# Side-chain swaps in a minibinder against a Schlafen AlbA-2 domain

A protein surface built mostly of loops poses a mixed chemical problem: exposed backbone groups need hydrogen-bond partners once water is displaced, while hydrophobic side chains must be covered without stranding nearby charges. Such a site, on the Schlafen AlbA-2 domain-containing protein from Jeotgalibacillus, was the target of an 80-residue minibinder. All structures and effects on binding described here were computed, not measured.

Target sequence: MIIIKSIHQIMQLIGRLDAHVADDFEGQDLDFKQWSLKTEDNIRKMVEYAICMANGGGGSVVFGIADGVKGHSKTILGVPDHLDIAYFHQRVFEETRPQLSAEFDLVELDYGTGRVLIMTVDGRGGPYTFADGKSVIRKGKECLTIEKKI

Starting binder: NFFIAFLEFLDELAKAKESKIIKDLLVLAIKGIYEESKKGGKKAKKYKKIAELLGEIVSNLPDSENPLWYIRMVRHIVEQ

In silico complex, binder last:
């Protein structure tokens, strides 16, 4: 198991986004994602990155951050109020092989700044795949396809 | 840009959590963006995209939901 950042450490990095783009802090155990208007797009990313991170030794994905821009108000977009976190957990569990139980934390930032959703997986178990047998693995800042024939 | 300044104003109001009035103002802003898209220009596609994606959703938000995320999403798209 790779040592992964705590929620507290992630929140400290989020506090530094006024001077940095989110990509500067991405790595083996951490990725940032903007929250999409379509729920299924977010769930697809959750499944993909849960597999990716778990195969890569564990890590977290922070939803509600636009990567590639600077400025606290431009970077921290947040997530909507009404999130069905139990449904997200269920969908990740059902759509991974073996079934993967991801941890979800809804974290409020500074007063009035908004909230982010942090999905965390450990690197125990696996290797993990999508239901169809395809797979991805975290290498640095990227989720790379695993080719069984290669 | 007038829309960006107005959306930044709504962002500050949403932090005060008076969401019903702010939702109505956001709907008005989205309507203004839609009307601007009819004039054409290089921003017309982005403005039409905002109106098509968000107008119905925001209009139908429950009164209890803080619209902050939607304000920021509209601003983000306008700023792109």
């Amino acid at each position: 198991m790779i040592i992964i950042k705590s929620i507290h450490q992630i929140m400290q990095l989020i506090g530094r986004l006024d001077a940095h783009v989110a990509d500067d802090f991405e790595g083996q155990d951490l990725d940032f994602k903007q929250w999409s208007l379509k729920t299924e797009d977010n769930i697809r990313k959750m499944v993909e990155y849960a597999i990716c991170m778990a195969n890569g030794g564990g890590g977290s994905v922070v939803f509600g951050i636009a990567d590639g821009v600077k400025g606290h108000s431009k970077t921290i977009l947040g997530v909507p109020d009404h999130l069905d976190i139990a449904y997200f957990h269920q969908r990740v569990f059902e759509e991974t092989r073996p079934q993967l139980s991801a941890e979800f934390d809804l974290v409020e930032l500074d007063y009035g700044t908004g909230r982010v959703l942090i999905m965390t997986v450990d690197g125990r178990g696996g290797p993990y795949t999508f239901a169809d047998g395809k797979s991805v693995i975290r290498k640095g800042k990227e989720c790379l396809t695993i080719e069984k024939k290669i | 840009n007038f829309f960006i300044a107005f959306l930044e104003f709504l962002d500050e109001l949403a932090k005060a959590k008076e969401s019903k009035i702010i939702k109505d103002l956001l709907v008005l802003a989205i309507k203004g963006i839609y009307e601007e898209s009819k004039k054409g220009g290089k921003k017309a596609k982005k403005y039409k995209k905002i109106a098509e994606l968000l107008g119905e959703i925001v209009s139908n938000l429950p009164d209890s939901e803080n619209p902050l995320w939607y304000i920021r999403m509209v601003r983000h798209i306008v700023e792109q």

Initially, the binder's fourth helix laid Trp69, Arg72 and His76 against the target loops around Trp35 and Leu77. Its third helix covered target Leu37, and the loop between these helices reached target Asp81 and His82. Each candidate was made from the incumbent, the best design up to that point, and its swaps were carried forward only if it ranked higher. Swapped residues always belong to the binder.

## Leu53Asp + Asn66Lys

Leu53, in helix 3, rested against target Leu37, and the loop residue Asn66 made a backbone hydrogen bond to target Asp81. Predicted affinity increased, and this candidate became the incumbent. Asp53 only grazed Leu37, whereas Lys66 kept the bond and also lay against Asp81. A positive charge near that carboxylate may have helped, although the two swaps were not separated.

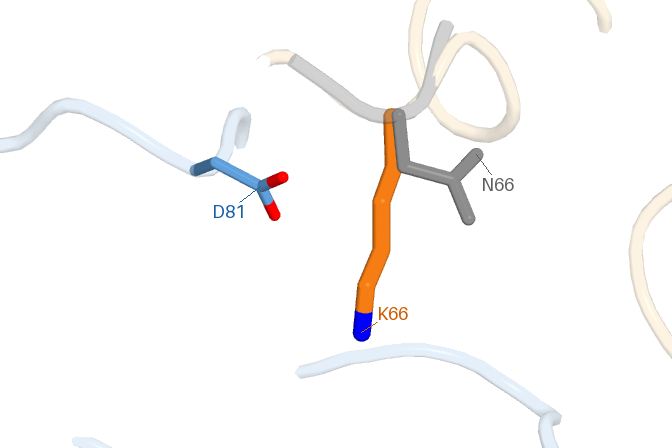
Asn66Lys beside target Asp81, with the old side chain in gray, the new one in orange and the target residue in blue. Only one of the repeated predictions is pictured each time, with dashes for its possible hydrogen bonds; some don't hold up in repeat predictions, and the text doesn't count them.

## Glu8Arg + Lys15Met + Tyr70Phe

All three original residues made marginal contacts: in helix 1, Glu8 with target Lys74 and Lys15 with target Tyr111 and Gly112, and in helix 4, Tyr70 with target Pro80. The candidate ranked far lower and could not be placed reliably on the target. Such light contacts did not explain so large a loss.

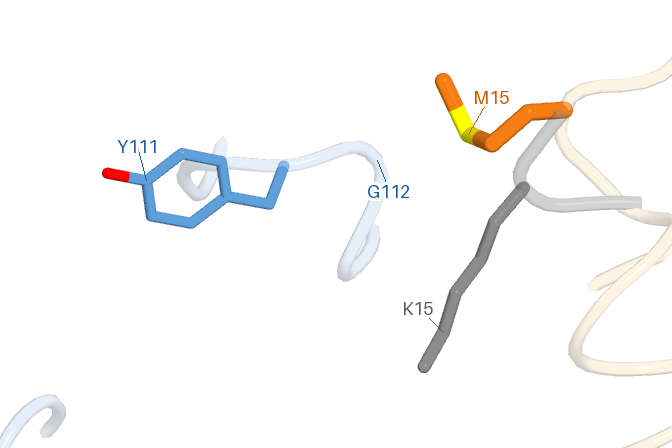
Lys15Met near target Tyr111 and Gly112, with the variant overlaid on the earlier design's pose.

## Glu65Ser + Lys66Asn + Trp69Pro

In the binder's loop, Glu65 hydrogen-bonded to target Asp81 and His82, and Lys66 to Asp81. Trp69 nestled among target Trp35, Leu37, Gly78, Val79 and Pro80, bonding to the Gly78 backbone. By the model, this candidate was far less likely to bind, and no dependable complex emerged. Proline lacks the indole's broad surface and hydrogen-bond donor, a plausible cause, though the loop swaps may have contributed.

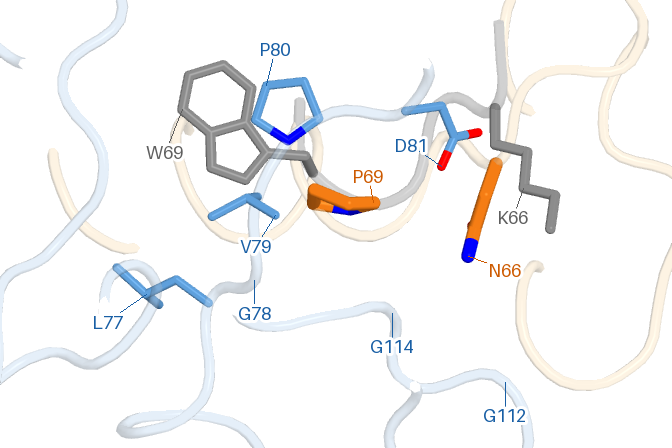
Trp69Pro and Lys66Asn with target Leu77 through Asp81, Gly112 and Gly114.

## Glu8Asp + Ile57Met + Leu68Phe

Glu8 skimmed target Lys74, Ile57 in helix 3 leaned on target Leu37, and Leu68 in helix 4 brushed target Gly112 through Gly114. Predicted binding was essentially unchanged, so the incumbent stayed. Asp8 and Met57 held no lasting contact, but Phe68 and binder Lys15 settled against target Thr113, and binder Asp53 against Leu37. Gains and losses may have cancelled.

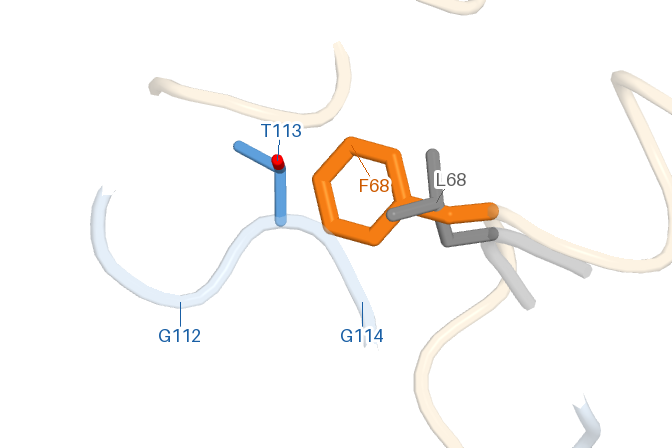
Leu68Phe beside target Gly112, Thr113 and Gly114.

## Ile57Val + Glu79Asp

These swaps shortened Ile57, which touched target Leu37, and Glu79 in helix 4, which formed a salt bridge with target Lys74. The pair was predicted to be harmless but brought no gain. Val57 lost steady contact while Asp79 preserved the bridge, suggesting that either acid could serve and that the Ile57 contact was dispensable.

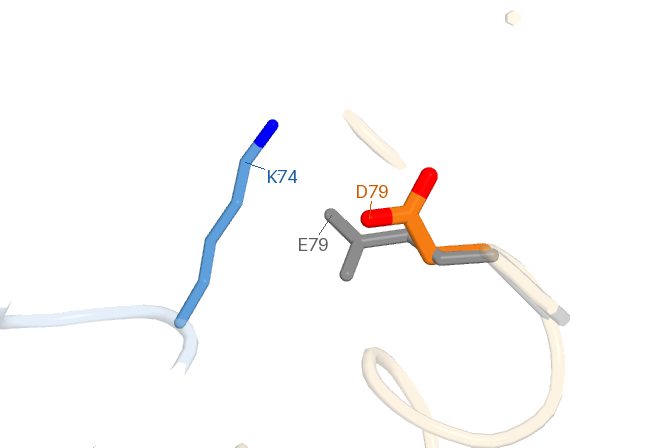
Glu79Asp opposite target Lys74.

## Ile57Val + Arg72Ala

Ile57 adjoined target Leu37, while Arg72 lay along target Leu77 and hydrogen-bonded to the backbones of target Ile76 and Thr113. Predicted affinity decreased sharply. Val57 still reached Leu37, but Ala72 made neither bond and scarcely met Leu77. Helix 3 contacts were rearranged, and binder Glu65 loosened from target Asp81 and His82. Since Val57 had just been tolerated, losing the arginine's bridge between two target loops was the likelier cause.

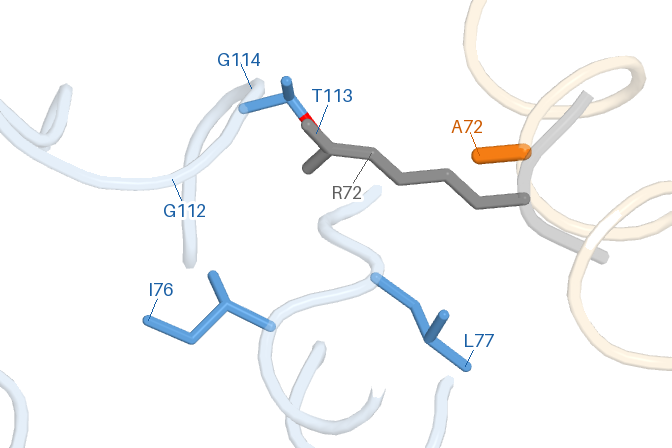
Arg72Ala among target Ile76, Leu77 and Gly112 through Gly114.

## Glu65Gly + Glu79Arg

Two acids were replaced: Glu65, bonded to target His82 and the Asp81 backbone, and Glu79, paired with target Lys74. Predicted binding was weaker. Gly65 retained only a trace of contact with Asp81, binder Lys66 stopped resting on that residue, and Arg79 met Lys74 without a salt bridge. A more flexible loop, the adjacent positive charges, or both could account for this.

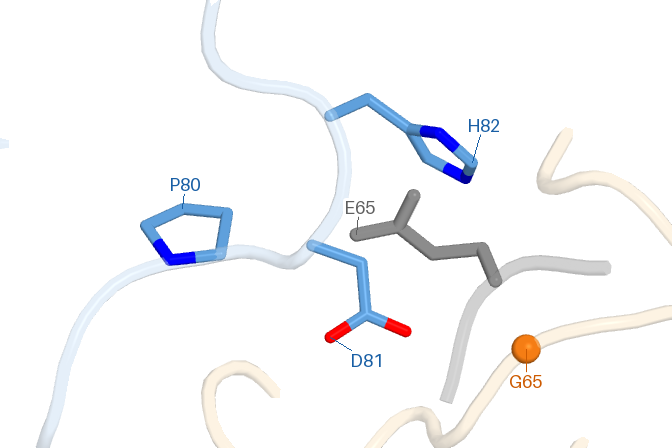
Glu65Gly beside target Pro80, Asp81 and His82.

## Lys15Asp + Glu65Asp + Lys66Asn

Lys15 lay at the fringe of target Tyr111 and Gly112, Glu65 engaged target Asp81 and His82, and Lys66 adjoined Asp81. The candidate ranked about level with the incumbent and was not retained. Asp15 gained a hydrogen bond to target Thr113, Asp65 kept the one to His82, and Asn66 kept the backbone bond to Asp81. The gain at Thr113 perhaps offset reduced contact with Asp81.

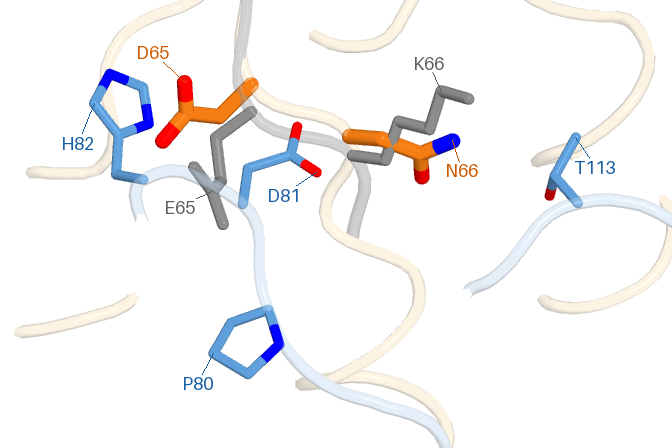
Glu65Asp and Lys66Asn with target Pro80, Asp81, His82 and Thr113.

## Leu54Phe + Ile77Glu

Leu54 in helix 3 sat against target Leu37, whereas Ile77 in helix 4 had no stable target partner. Together the swaps were predicted to be helpful, and both were carried forward. Phe54 stayed on Leu37, and Glu77 just reached target Gln34. Binder Glu65 lost its bond to the target Asp81 backbone but also escaped that residue's like charge. Fuller coverage of the leucine by an aromatic ring, or reduced repulsion, may have contributed.

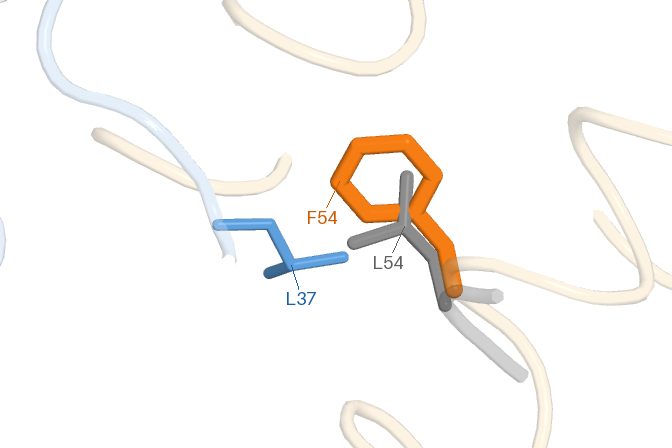
Leu54Phe against target Leu37.

## Glu8Gly + Glu65Trp

In the new incumbent, Glu8 had no persistent target contact, and Glu65 only skirted target Pro80, Asp81 and His82. The candidate ranked much lower, with no well-defined binding position. Glycine might have destabilized helix 1, or tryptophan crowded the target loop, but the contacts could not settle this.

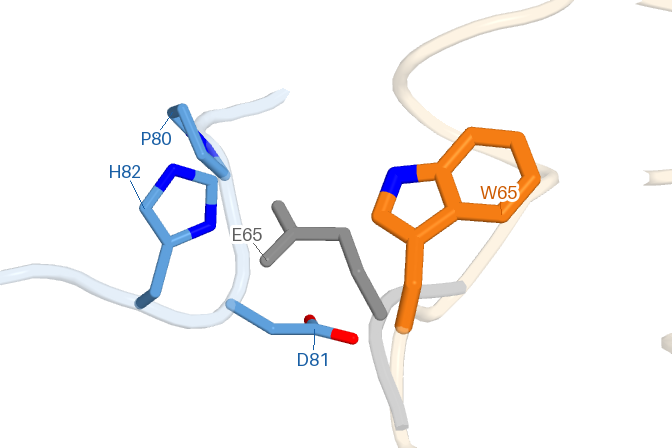
Glu65Trp near target Pro80, Asp81 and His82.

## Tyr70Ser + Glu79Ile

Tyr70 made glancing contact with target Leu37 and Pro80, as did Glu79 with target Lys74. A large decrease in predicted affinity followed. Neither new residue engaged the target steadily, and binder Lys66, Trp69 and Arg75 lost contacts with target Asp81, Ser36 and Ser73, respectively. The replaced residues may therefore have helped position their neighbors.

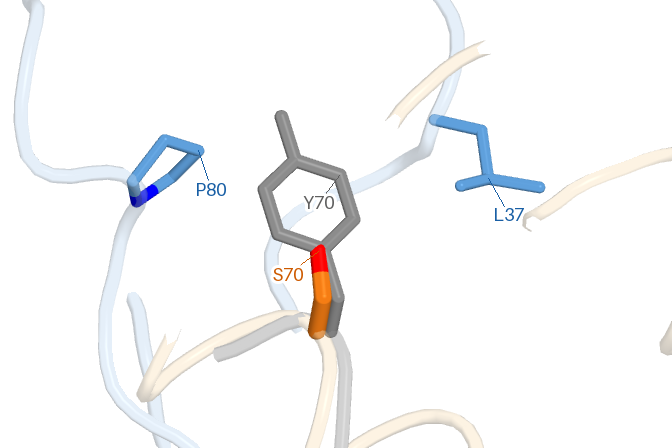
Tyr70Ser near target Leu37 and Pro80.

## Ile22Ala + Met73Gly + His76Tyr

Ile22 in helix 2 had no regular target contact. In helix 4, Met73 rested on target Gln34, and His76 hydrogen-bonded to that glutamine while touching target Leu77. The model made binding far less likely and gave no trustworthy arrangement of the complex. Glycine may have weakened the helix, and the longer tyrosine may have failed to reproduce histidine's bond.

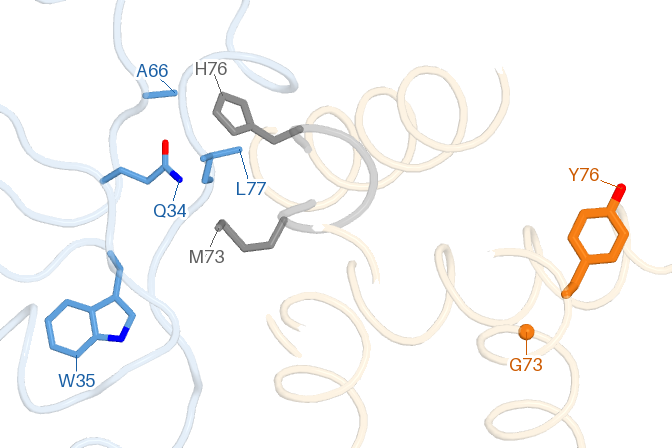
His76Tyr and Met73Gly, overlaid on the earlier design's pose, with target Gln34, Trp35, Ala66 and Leu77.

## Glu65Ala + Met73Arg

Glu65 lightly touched target Pro80 through His82, and Met73 covered target Gln34. This combination was predicted to be harmful. Ala65 remained marginal, while Arg73 brushed target Gln34, Trp35, Leu37 and Leu77 without settling on any. A charged group may suit this largely nonpolar patch poorly, though its effect was not isolated.

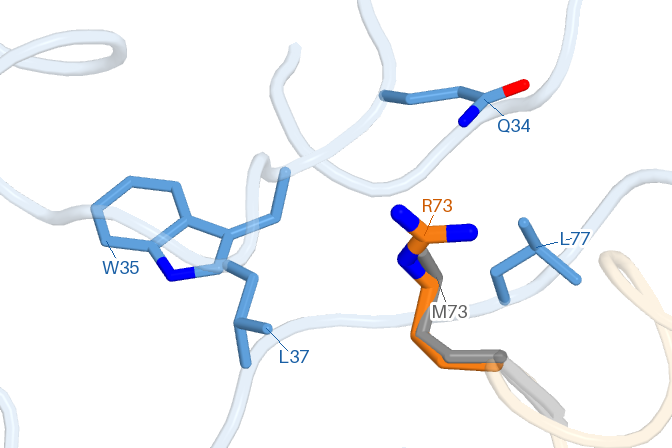
Met73Arg among target Gln34, Trp35, Leu37 and Leu77.

## Ser19Tyr + Ile22Ala + Lys66Asn

Ser19 and Ile22, both in helix 2, lacked steady target contacts, while Lys66 lay against target Asp81. Predicted binding was stronger, and all three swaps entered the incumbent. Tyr19 and Ala22 stayed off the interface, Asn66 retained the backbone bond to Asp81, and binder Lys15 closed onto target Gly112. These contacts did not clearly explain the gain, but lysine at position 66 was evidently not required.

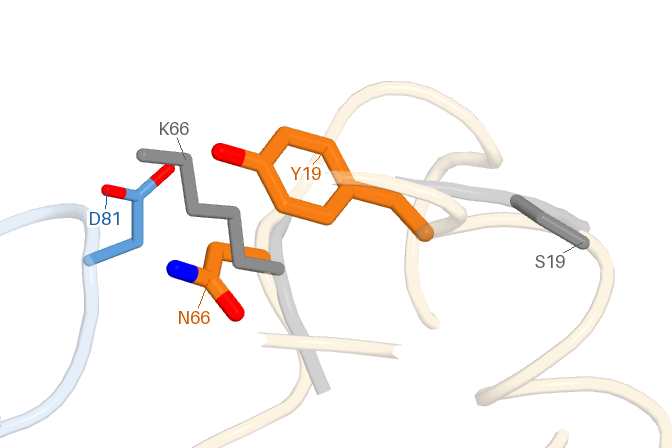
Lys66Asn and Ser19Tyr, shown with target Asp81.

## Glu65Asp + Glu77Arg

Glu65 now rested on target Asp81, and Glu77 grazed target Gln34. Predicted affinity hardly moved, leaving the incumbent in place. Arg77 had no consistent partner, while Asp65 hydrogen-bonded to target His82 but approached the negative charge of Asp81, effects that may have balanced.

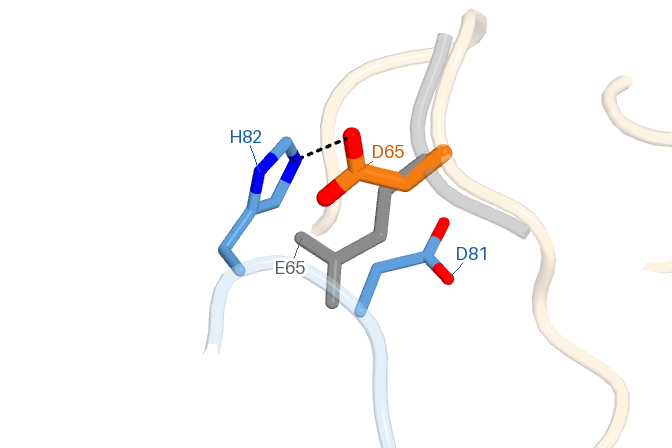
Glu65Asp beside target Asp81 and His82.

## Lys15Asn + Asp53Leu + Arg75Val

Lys15 lay on target Gly112, Asp53 skimmed target Leu37, and Arg75 in helix 4 made slight contact with target Lys74 and Leu77. Predicted binding became much weaker. Leu53 regained close contact with Leu37, but Asn15 only brushed target Gly112 and Thr113, and Val75 disengaged. Valine's low helix propensity may have added to these losses; restoring the leucine contact did not compensate.

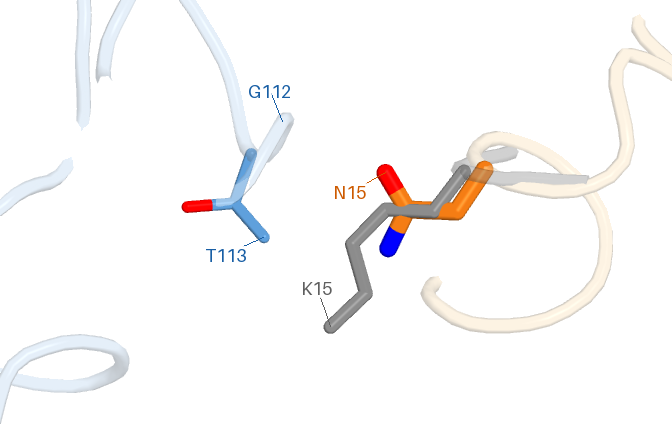
Lys15Asn near target Gly112 and Thr113.

## Arg72Trp + Arg75Lys + Glu79Ala

Arg72 bonded to the backbones of target Ile76 and Thr113, while Arg75 and Glu79 lay at the edge of target Lys74. The candidate fell far below the incumbent in rank, and its placement on the target was uncertain. Tryptophan probably could not replace arginine's multiple hydrogen-bond donors, in keeping with the earlier alanine candidate, although both carried other swaps.

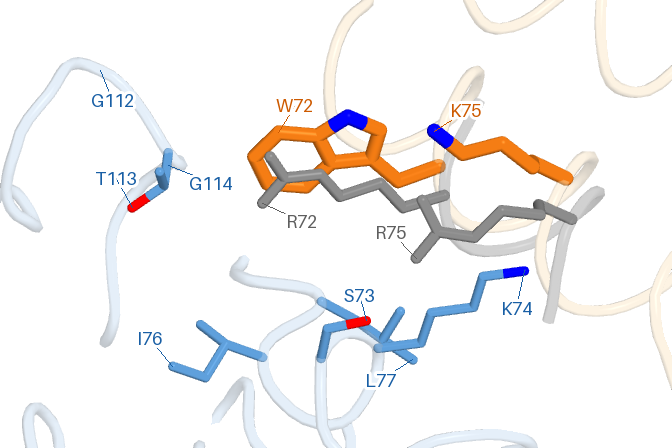
Arg72Trp and Arg75Lys with target Ser73, Lys74, Ile76, Leu77 and Gly112 through Gly114.

## The highest-ranked design and the preferences of the site

The best design was the Ser19Tyr + Ile22Ala + Lys66Asn candidate, which ranked far above the start and had a confidently predicted interface. With Asn66 restored, it differed from the start by Ser19Tyr + Ile22Ala + Leu53Asp + Leu54Phe + Ile77Glu.

Final binder: NFFIAFLEFLDELAKAKEYKIAKDLLVLAIKGIYEESKKGGKKAKKYKKIAEDFGEIVSNLPDSENPLWYIRMVRHEVEQ

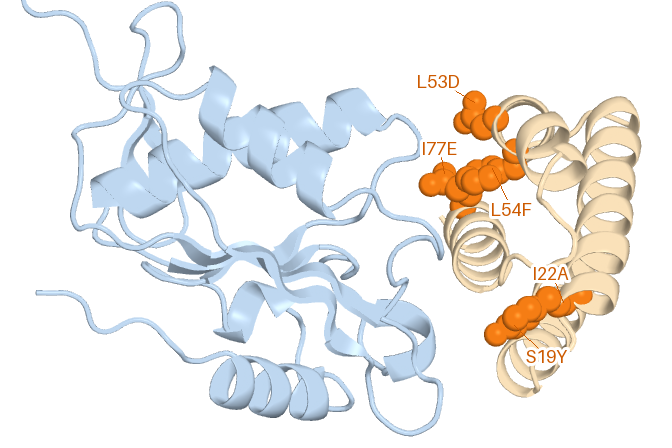
The final complex, with the target in pale blue, the binder in pale orange and side chains differing from the start as orange spheres.

The predictions favored an interface carried by binder helix 4: tryptophan at 69 to lie between the target loops and bond to target Gly78, arginine at 72 to link the backbones of target Ile76 and Thr113, and an uncharged methionine at 73 and hydrogen-bonding histidine at 76 against target Gln34. Around this core, they favored a hydrophobic residue such as phenylalanine at binder position 54 over target Leu37, and a backbone bond to target Asp81 from position 66, which either asparagine or lysine supplied.

Acids were preferred at binder positions 65 and 79, where aspartate was tolerated and every candidate with a non-acidic replacement ranked lower. Positions 57 and 77 were more permissive. Because swaps always came in groups, these preferences remain inferences. Within that limit, the predictions argued against replacing the helix 4 core, putting glycine into helices, or assuming that lightly contacting binder residues such as Tyr70 and Arg75 were free to change.